# Reading a nanobody interface with VP5, substitution by substitution

The target is the protein VP5, or possibly one domain of it, and the binder is a 120-residue nanobody.

Target sequence: MKIYTIYDRKGEIMAPPFPAVNNALAIRQFQFLCTRPGSVEQPNTLHDCPEDFALYYIGEFDDKTMKYTENYPATLLSSALDYVSVKE

Starting nanobody: QVQLQESGGGLVQPGGSLRLSCAASGSSIRNYNMGWYRQAPGKQREQVATIDRYGFAEYADSVKGRFTISRDNAKNTVYLQMNSLKPEDTAVYYCNAHRVSYYGDLKESWGQGTQVTVSS

Co-folded model of the target and the binder:
Amino acid sequence: MKIYTIYDRKGEIMAPPFPAVNNALAIRQFQFLCTRPGSVEQPNTLHDCPEDFALYYIGEFDDKTMKYTENYPATLLSSALDYVSVKE
Amino acid sequence: QVQLQESGGGLVQPGGSLRLSCAASGSSIRNYNMGWYRQAPGKQREQVATIDRYGFAEYADSVKGRFTISRDNAKNTVYLQMNSLKPEDTAVYYCNAHRVSYYGDLKESWGQGTQVTVSS
Repeated sequence: MKIYTIYDRKGEIMAPPFPAVNNALAIRQFQFLCTRPGSVEQPNTLHDCPEDFALYYIGEFDDKTMKYTENYPATLLSSALDYVSVKE
Repeated sequence: QVQLQESGGGLVQPGGSLRLSCAASGSSIRNYNMGWYRQAPGKQREQVATIDRYGFAEYADSVKGRFTISRDNAKNTVYLQMNSLKPEDTAVYYCNAHRVSYYGDLKESWGQGTQVTVSS
């Protein structure tokens, strides 16, 4: 299965690496995370600061052998700006 | 898809400067994430600098403050300004363009590469 991460350009917030079957499913999950508005109790910086966050493909994990194969350099798949507009 | 042609490489003394150009044809680079990568003999290819379709740049630590990536969508060209060059910067430099389709498919193109040699 493929492994992804959300990169914070300012280095302040990092999501743990997460698996998905393919790029399309990882992108859909990233889009969902970016498009949820935050609240005082549950801020969402992906929505509020979309210029800082991007989705990367970083490698592949084989469930049967437990081997990890790095995708280096990591592949930029999507920016949070693809889904969230910066307010005027 | 998009086709890429690098230019501007060559031999330069330490401390010198070069400007690499990556001219794109076949498609506009407007919707592509662009980058410069390099590979020295016997080493793994490494990312040097990237610039996404929104204009945000990222740099390898080894080149921060010395290299600047830029894009000119009207000229369909990406540039790498390399200042304060060091012998460690000697490599073949490759231009890359990639985008991800609506269905998650990676569309990627590489140039043929241009040699940069930093030597006294």

The site on VP5 combines helix residues (N23, A24, I27, E51, L81, D82), strand residues (Y56, T75, L76, L77, S79) and loop residues (R9, P73). Numbering is sequential along each chain and follows no antibody scheme.

All structures and binding changes here are computed, and none is measured. Each candidate is compared with the reference, the best design up to that point, which is initially the starting nanobody.

## H98Y

Q: Which better describes the H98Y variant: a stronger binder than the reference, or a weaker one?

A: Neither; it is predicted to bind equivalently, and the reference stands. In CDR3, tyrosine keeps histidine's hydrogen bond to the backbone of target L76 but loses the packing against that residue. Binder E58 gains a hydrogen bond to target Y56, while contacts with target L76, P73 and E51 lapse elsewhere. The gains and losses may cancel.

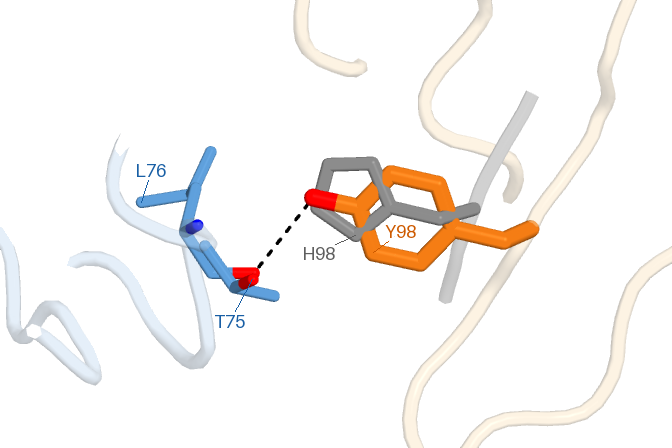
H98Y beside target T75 and L76, with the old side chain gray, the new one orange and target residues blue. The close-ups each come from a single predicted structure, whose polar contacts are dashed; the discussion ignores those that don't recur across predictions.

## K107I

Q: Suppose we are deciding whether to order K107I. Does it bind better or worse than the reference?

A: Neither, it is predicted to be about the same, so we keep lysine. Neither side chain makes steady contact with VP5 from this CDR3 position, which probably explains why removing the charge matters so little.

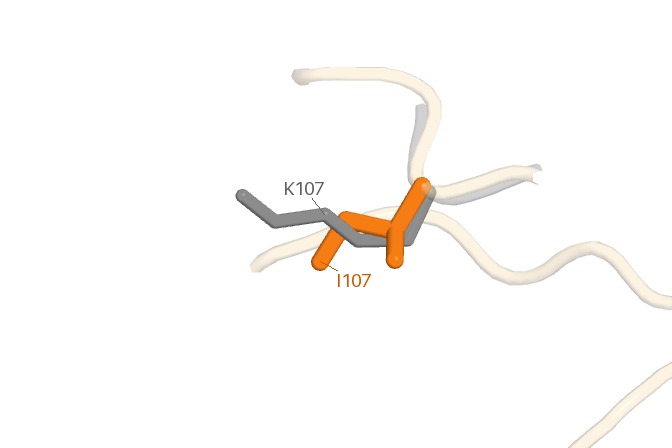
K107I, with no target residue close enough to be drawn.

## G104D

Q: After G104D, does the nanobody bind more or less avidly?

A: Far less avidly, the prediction says, and we discard it. The backbone of G104, in CDR3, hydrogen-bonds to target N23; with aspartate, no reliable binding arrangement emerges. Glycine allows close approaches and unusual backbone angles, and this bond may need one or both.

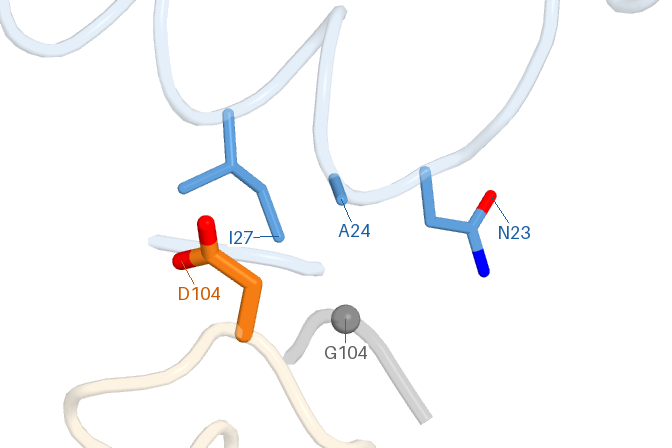
G104D near target N23, A24 and I27.

## R53H+F56L+Y103Q+G104P

Q: Is R53H+F56L+Y103Q+G104P a stronger binder than the reference, or a weaker one?

A: A much weaker one in the model, and it is dropped. In the reference's CDR2, R53 forms a salt bridge with target D82, and F56 rests against target R9, E51 and L81. In CDR3, Y103 grazes target A24 and G104 bonds to target N23. Histidine is mostly uncharged, leucine lacks a ring and proline constrains the backbone, but the variant cannot be placed confidently and we cannot single out a cause.

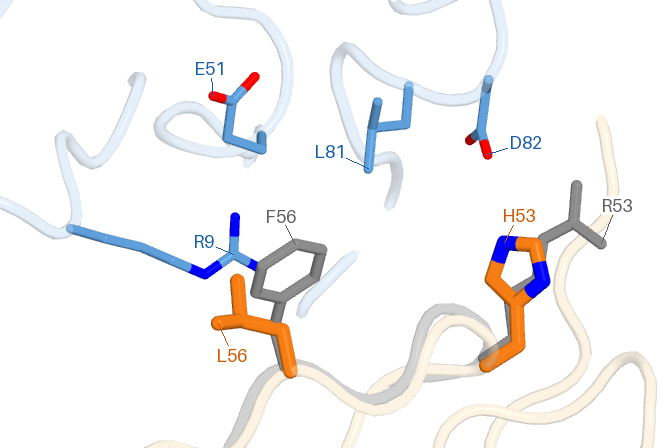
F56L and R53H laid onto the earlier design's pose, near target R9, E51, L81 and D82.

## L106I

Q: If we order L106I, should we expect better or worse binding?

A: Better; predicted binding improves, and this becomes the reference. The CDR3 side chain switches its packing from target T75 to L77. Isoleucine branches closer to the backbone than leucine, which may put its hydrocarbon against a more fully nonpolar partner.

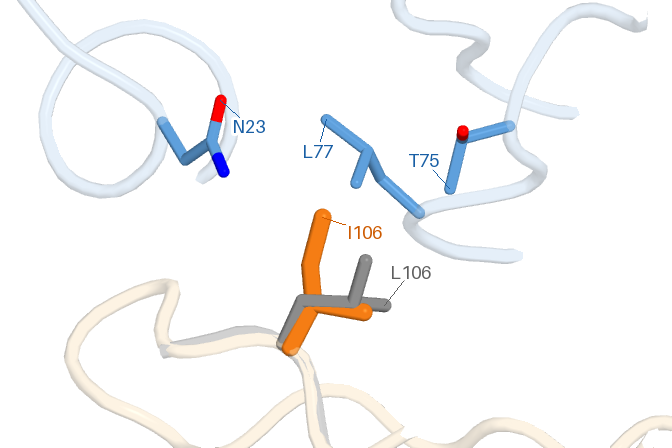
L106I with target N23, T75 and L77.

## N33R

Q: With N33R, does the nanobody hold VP5 more or less avidly?

A: Much less avidly, by the computation, so asparagine stays. N33 in CDR1 lies against target L76, whereas the arginine variant finds no dependable pose. A long, charged side chain plausibly fits badly beside this leucine.

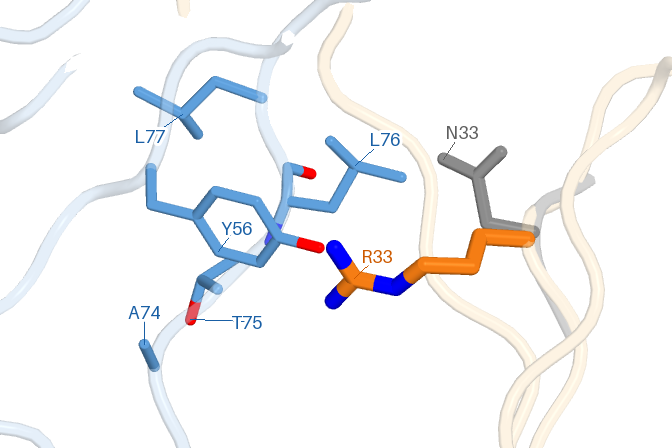
N33R laid onto the earlier design's pose, near target Y56, A74, T75, L76 and L77.

## D52L

Q: Which describes D52L: a stronger binder or a weaker one?

A: A far weaker one, as modelled, and we reject it. D52 in CDR2 forms a salt bridge with target R9. Leucine can offer arginine neither charge nor hydrogen bonds, and the complex becomes uncertain, suggesting that this pair helps anchor it.

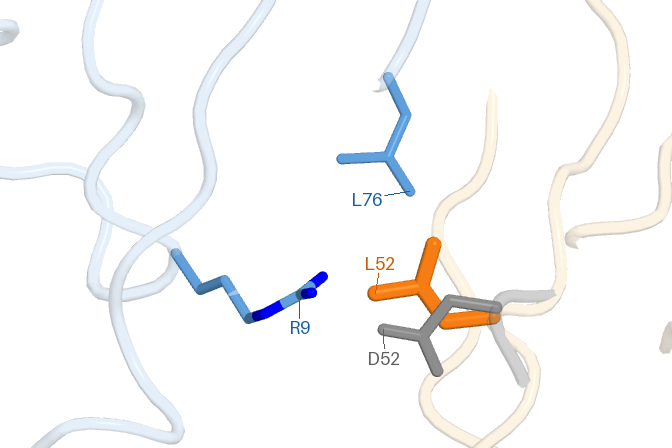
D52L laid onto the earlier design's pose, beside target R9 and L76.

## N33E+Y54F+F56W+G104R

Q: We could order N33E+Y54F+F56W+G104R. Does it bind better or worse than the reference?

A: Far worse; predicted binding drops sharply, and we set it aside. In the reference, Y54 of CDR2 packs against target S79 and L81 and hydrogen-bonds to D82 and the L81 and D82 backbone. Phenylalanine lacks its hydroxyl. The other substitutions put charge beside target L76, a larger ring by R9 and a long side chain by N23. No convincing pose results, and any of them could contribute.

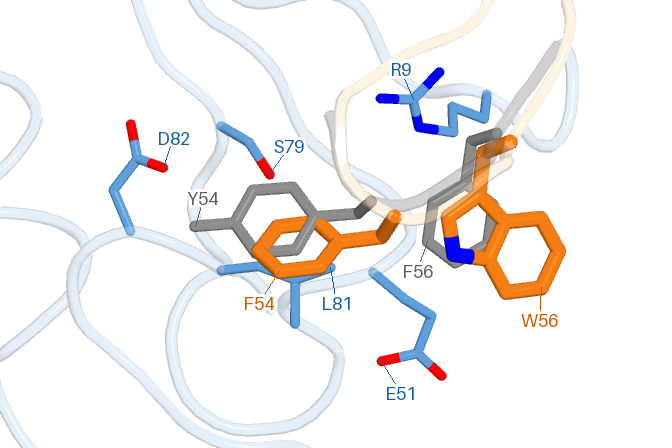
Y54F and F56W laid onto the earlier design's pose, near target R9, E51, S79, L81 and D82.

## E58L+H98Y+S101R+I106F

Q: After E58L+H98Y+S101R+I106F, is binding more or less avid?

A: Far less avid, the model suggests, so the reference holds. E58L removes a CDR2 charge paired with target R9. In CDR3, larger residues replace H98 at the target L76 backbone, S101 at the edge of target I27, and I106 against target L77. H98Y alone was tolerated earlier, but without a trustworthy pose we cannot apportion the loss.

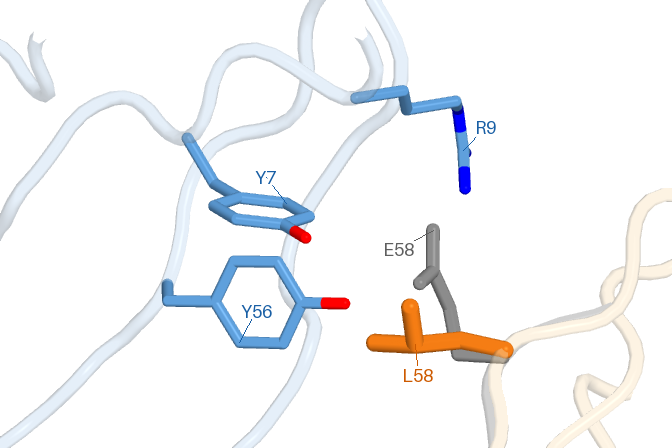
E58L laid onto the earlier design's pose, near target Y7, R9 and Y56.

## R53K

Q: Is the R53K variant a stronger binder than the reference, or a weaker one?

A: A stronger one by prediction, and it becomes the reference, joining L106I. Lysine preserves the salt bridge to target D82, and binder E58 gains a hydrogen bond and packing with target Y7. The slimmer cation may let CDR2 settle more favorably.

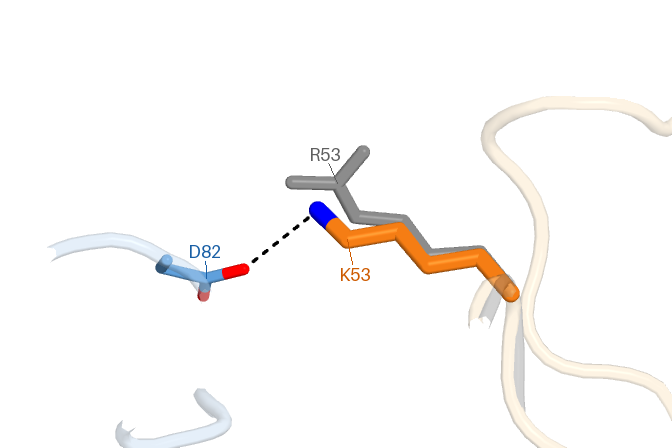
R53K beside target D82.

## G104Y

Q: Would an order of G104Y give us a better or worse binder?

A: Worse; computed binding drops, and glycine stays. Tyrosine packs against target A24 and I27, but the backbone bond to target N23 disappears, as do binder E58's contacts with target Y7. The new packing apparently cannot repay those losses. As with aspartate, adding a side chain here seems costly.

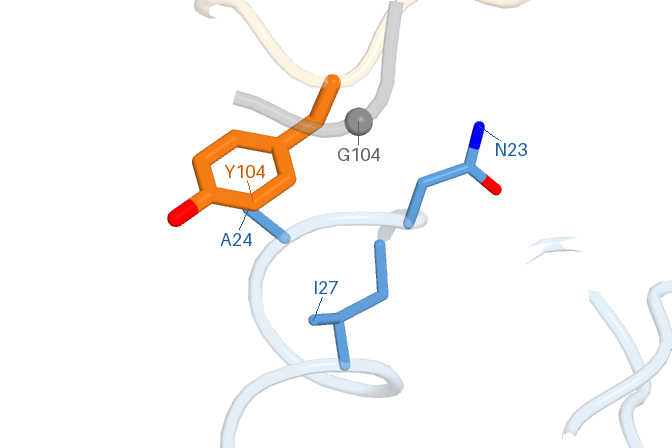
G104Y with target N23, A24 and I27.

## E58M

Q: After E58M, does the nanobody bind more or less avidly?

A: Apparently neither; predicted binding looks unchanged, and we retain glutamate. Methionine still packs against target Y7 but gives up the hydrogen bond to it and the salt bridge to target R9. This acid therefore seems dispensable, perhaps because binder D52 also serves R9.

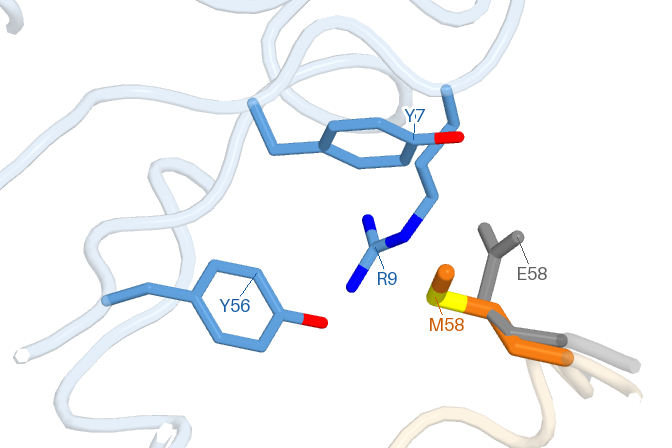
E58M near target Y7, R9 and Y56.

## D52Q+F56L+G104S+I106Q

Q: Which better describes D52Q+F56L+G104S+I106Q: stronger or weaker than the reference?

A: Much weaker in the prediction, and it goes no further. The charge and ring facing target R9 both go, the glycine at target N23 gains a side chain, and a polar amide replaces the isoleucine against target L77. The model cannot place this variant with confidence, and the individual effects are inseparable.

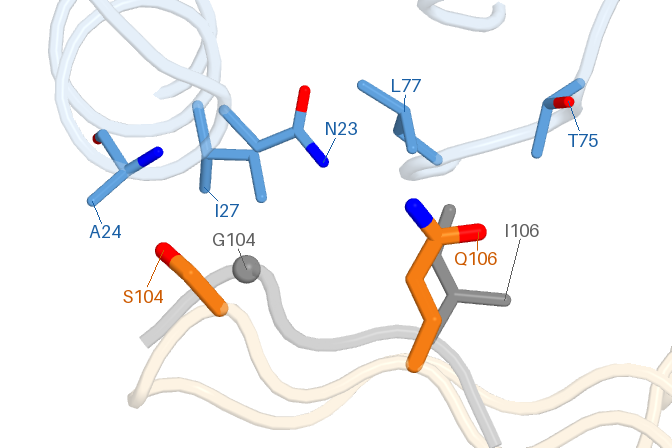
G104S and I106Q laid onto the earlier design's pose, near target N23, A24, I27, T75 and L77.

## S101D

Q: Say we order S101D. Does it bind better or worse?

A: Neither, the model rates it about the same, so serine remains. Neither serine in this reference nor aspartate touches VP5 steadily, so the added charge presumably has little to act on.

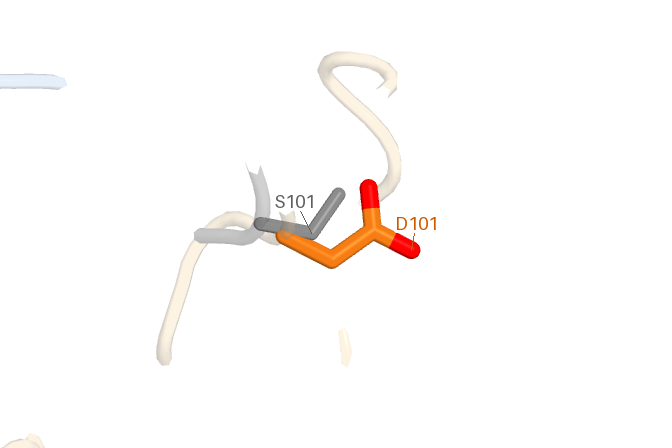
S101D, with no target residue near enough to be drawn.

## D52Q

Q: With D52Q alone, is binding more or less avid?

A: Less avid, as computed, and we keep aspartate. Glutamine packs against target L76 but loses the salt bridge to R9. Binder Y37, F56 and E58 also lose contacts with target P73, L81 and Y7, respectively. Both uncharged replacements at position 52 fare worse, which suggests that the negative charge matters.

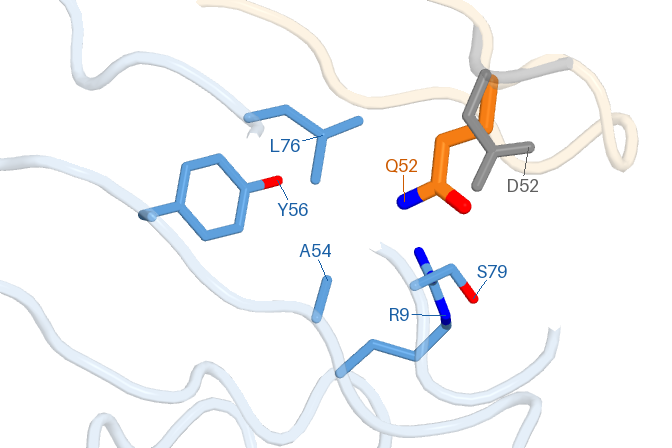
D52Q among target R9, A54, Y56, L76 and S79.

## Y103I

Q: Is Y103I a stronger binder than the reference, or a weaker one?

A: Neither; its modelled binding is equivalent, and the reference is unchanged. Both side chains only brush target A24, so the aromatic ring probably contributes little.

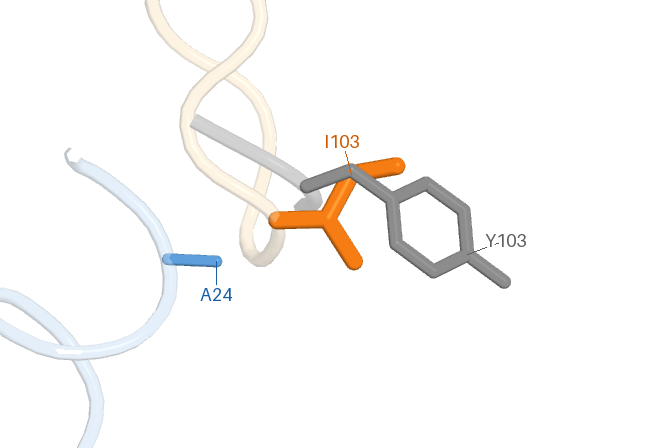
Y103I beside target A24.

## N33V+H98Y+Y102D+Y103D

Q: We are weighing an order of N33V+H98Y+Y102D+Y103D. Does it bind better or worse than the reference?

A: Better; predicted binding improves, and all four substitutions carry forward. V33 only skims target L76, where asparagine packed. Y98 keeps the bond to the L76 backbone and adds packing against target T75. The new aspartates stay peripheral like the tyrosines they replace, with D102 making no steady contact and D103 grazing target A24.

Elsewhere, binder D52 gains packing with target L76, and binder E58 packs against and hydrogen-bonds to target Y56. Binder Y37 loses target P73, and binder F56 loses target E51 and L81. The interface seems to shift toward the strand residues, but no single substitution earns the credit; H98Y alone made no clear difference earlier.

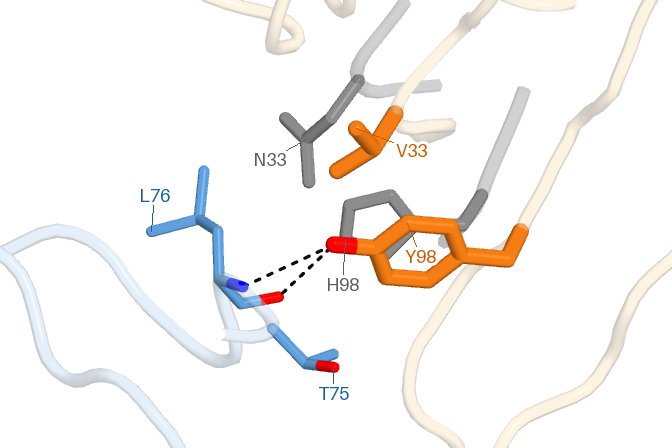
H98Y and N33V beside target T75 and L76.

## The resulting design

The best design overall is N33V+R53K+H98Y+Y102D+Y103D+L106I. It is predicted to bind far better than the starting nanobody, though its modelled interface is only moderately confident.

Final sequence: QVQLQESGGGLVQPGGSLRLSCAASGSSIRNYVMGWYRQAPGKQREQVATIDKYGFAEYADSVKGRFTISRDNAKNTVYLQMNSLKPEDTAVYYCNAYRVSDDGDIKESWGQGTQVTVSS

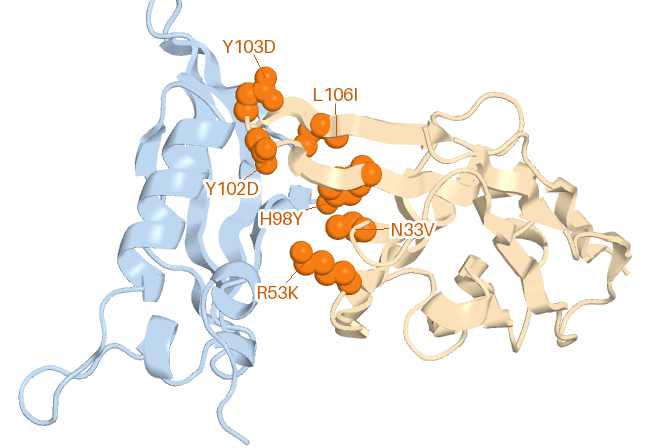
The whole final complex, with VP5 pale blue, the nanobody pale orange and side chains that differ from the start as orange spheres.

## What VP5 wants from a binder

In CDR2, the predictions favor an acid at binder position 52 for target R9 and a cation at 53 for target D82, with lysine ahead of arginine. They also retain Y54 against target S79, L81 and D82, and F56 against target R9, although neither is tested alone.

In CDR3, they favor glycine at 104 for the backbone bond to target N23, and histidine or tyrosine at 98 to bond with the target L76 backbone. Isoleucine is preferred to leucine at 106, though its packing on target L77 is no longer evident in the final design. Binder V100 covers L77 there, and framework Q47 rests on target P73.

Binder positions 58, 101, 103 and 107 tolerate the single substitutions tried. The predictions argue against neutralizing D52, adding a side chain at 104, or placing arginine at 33.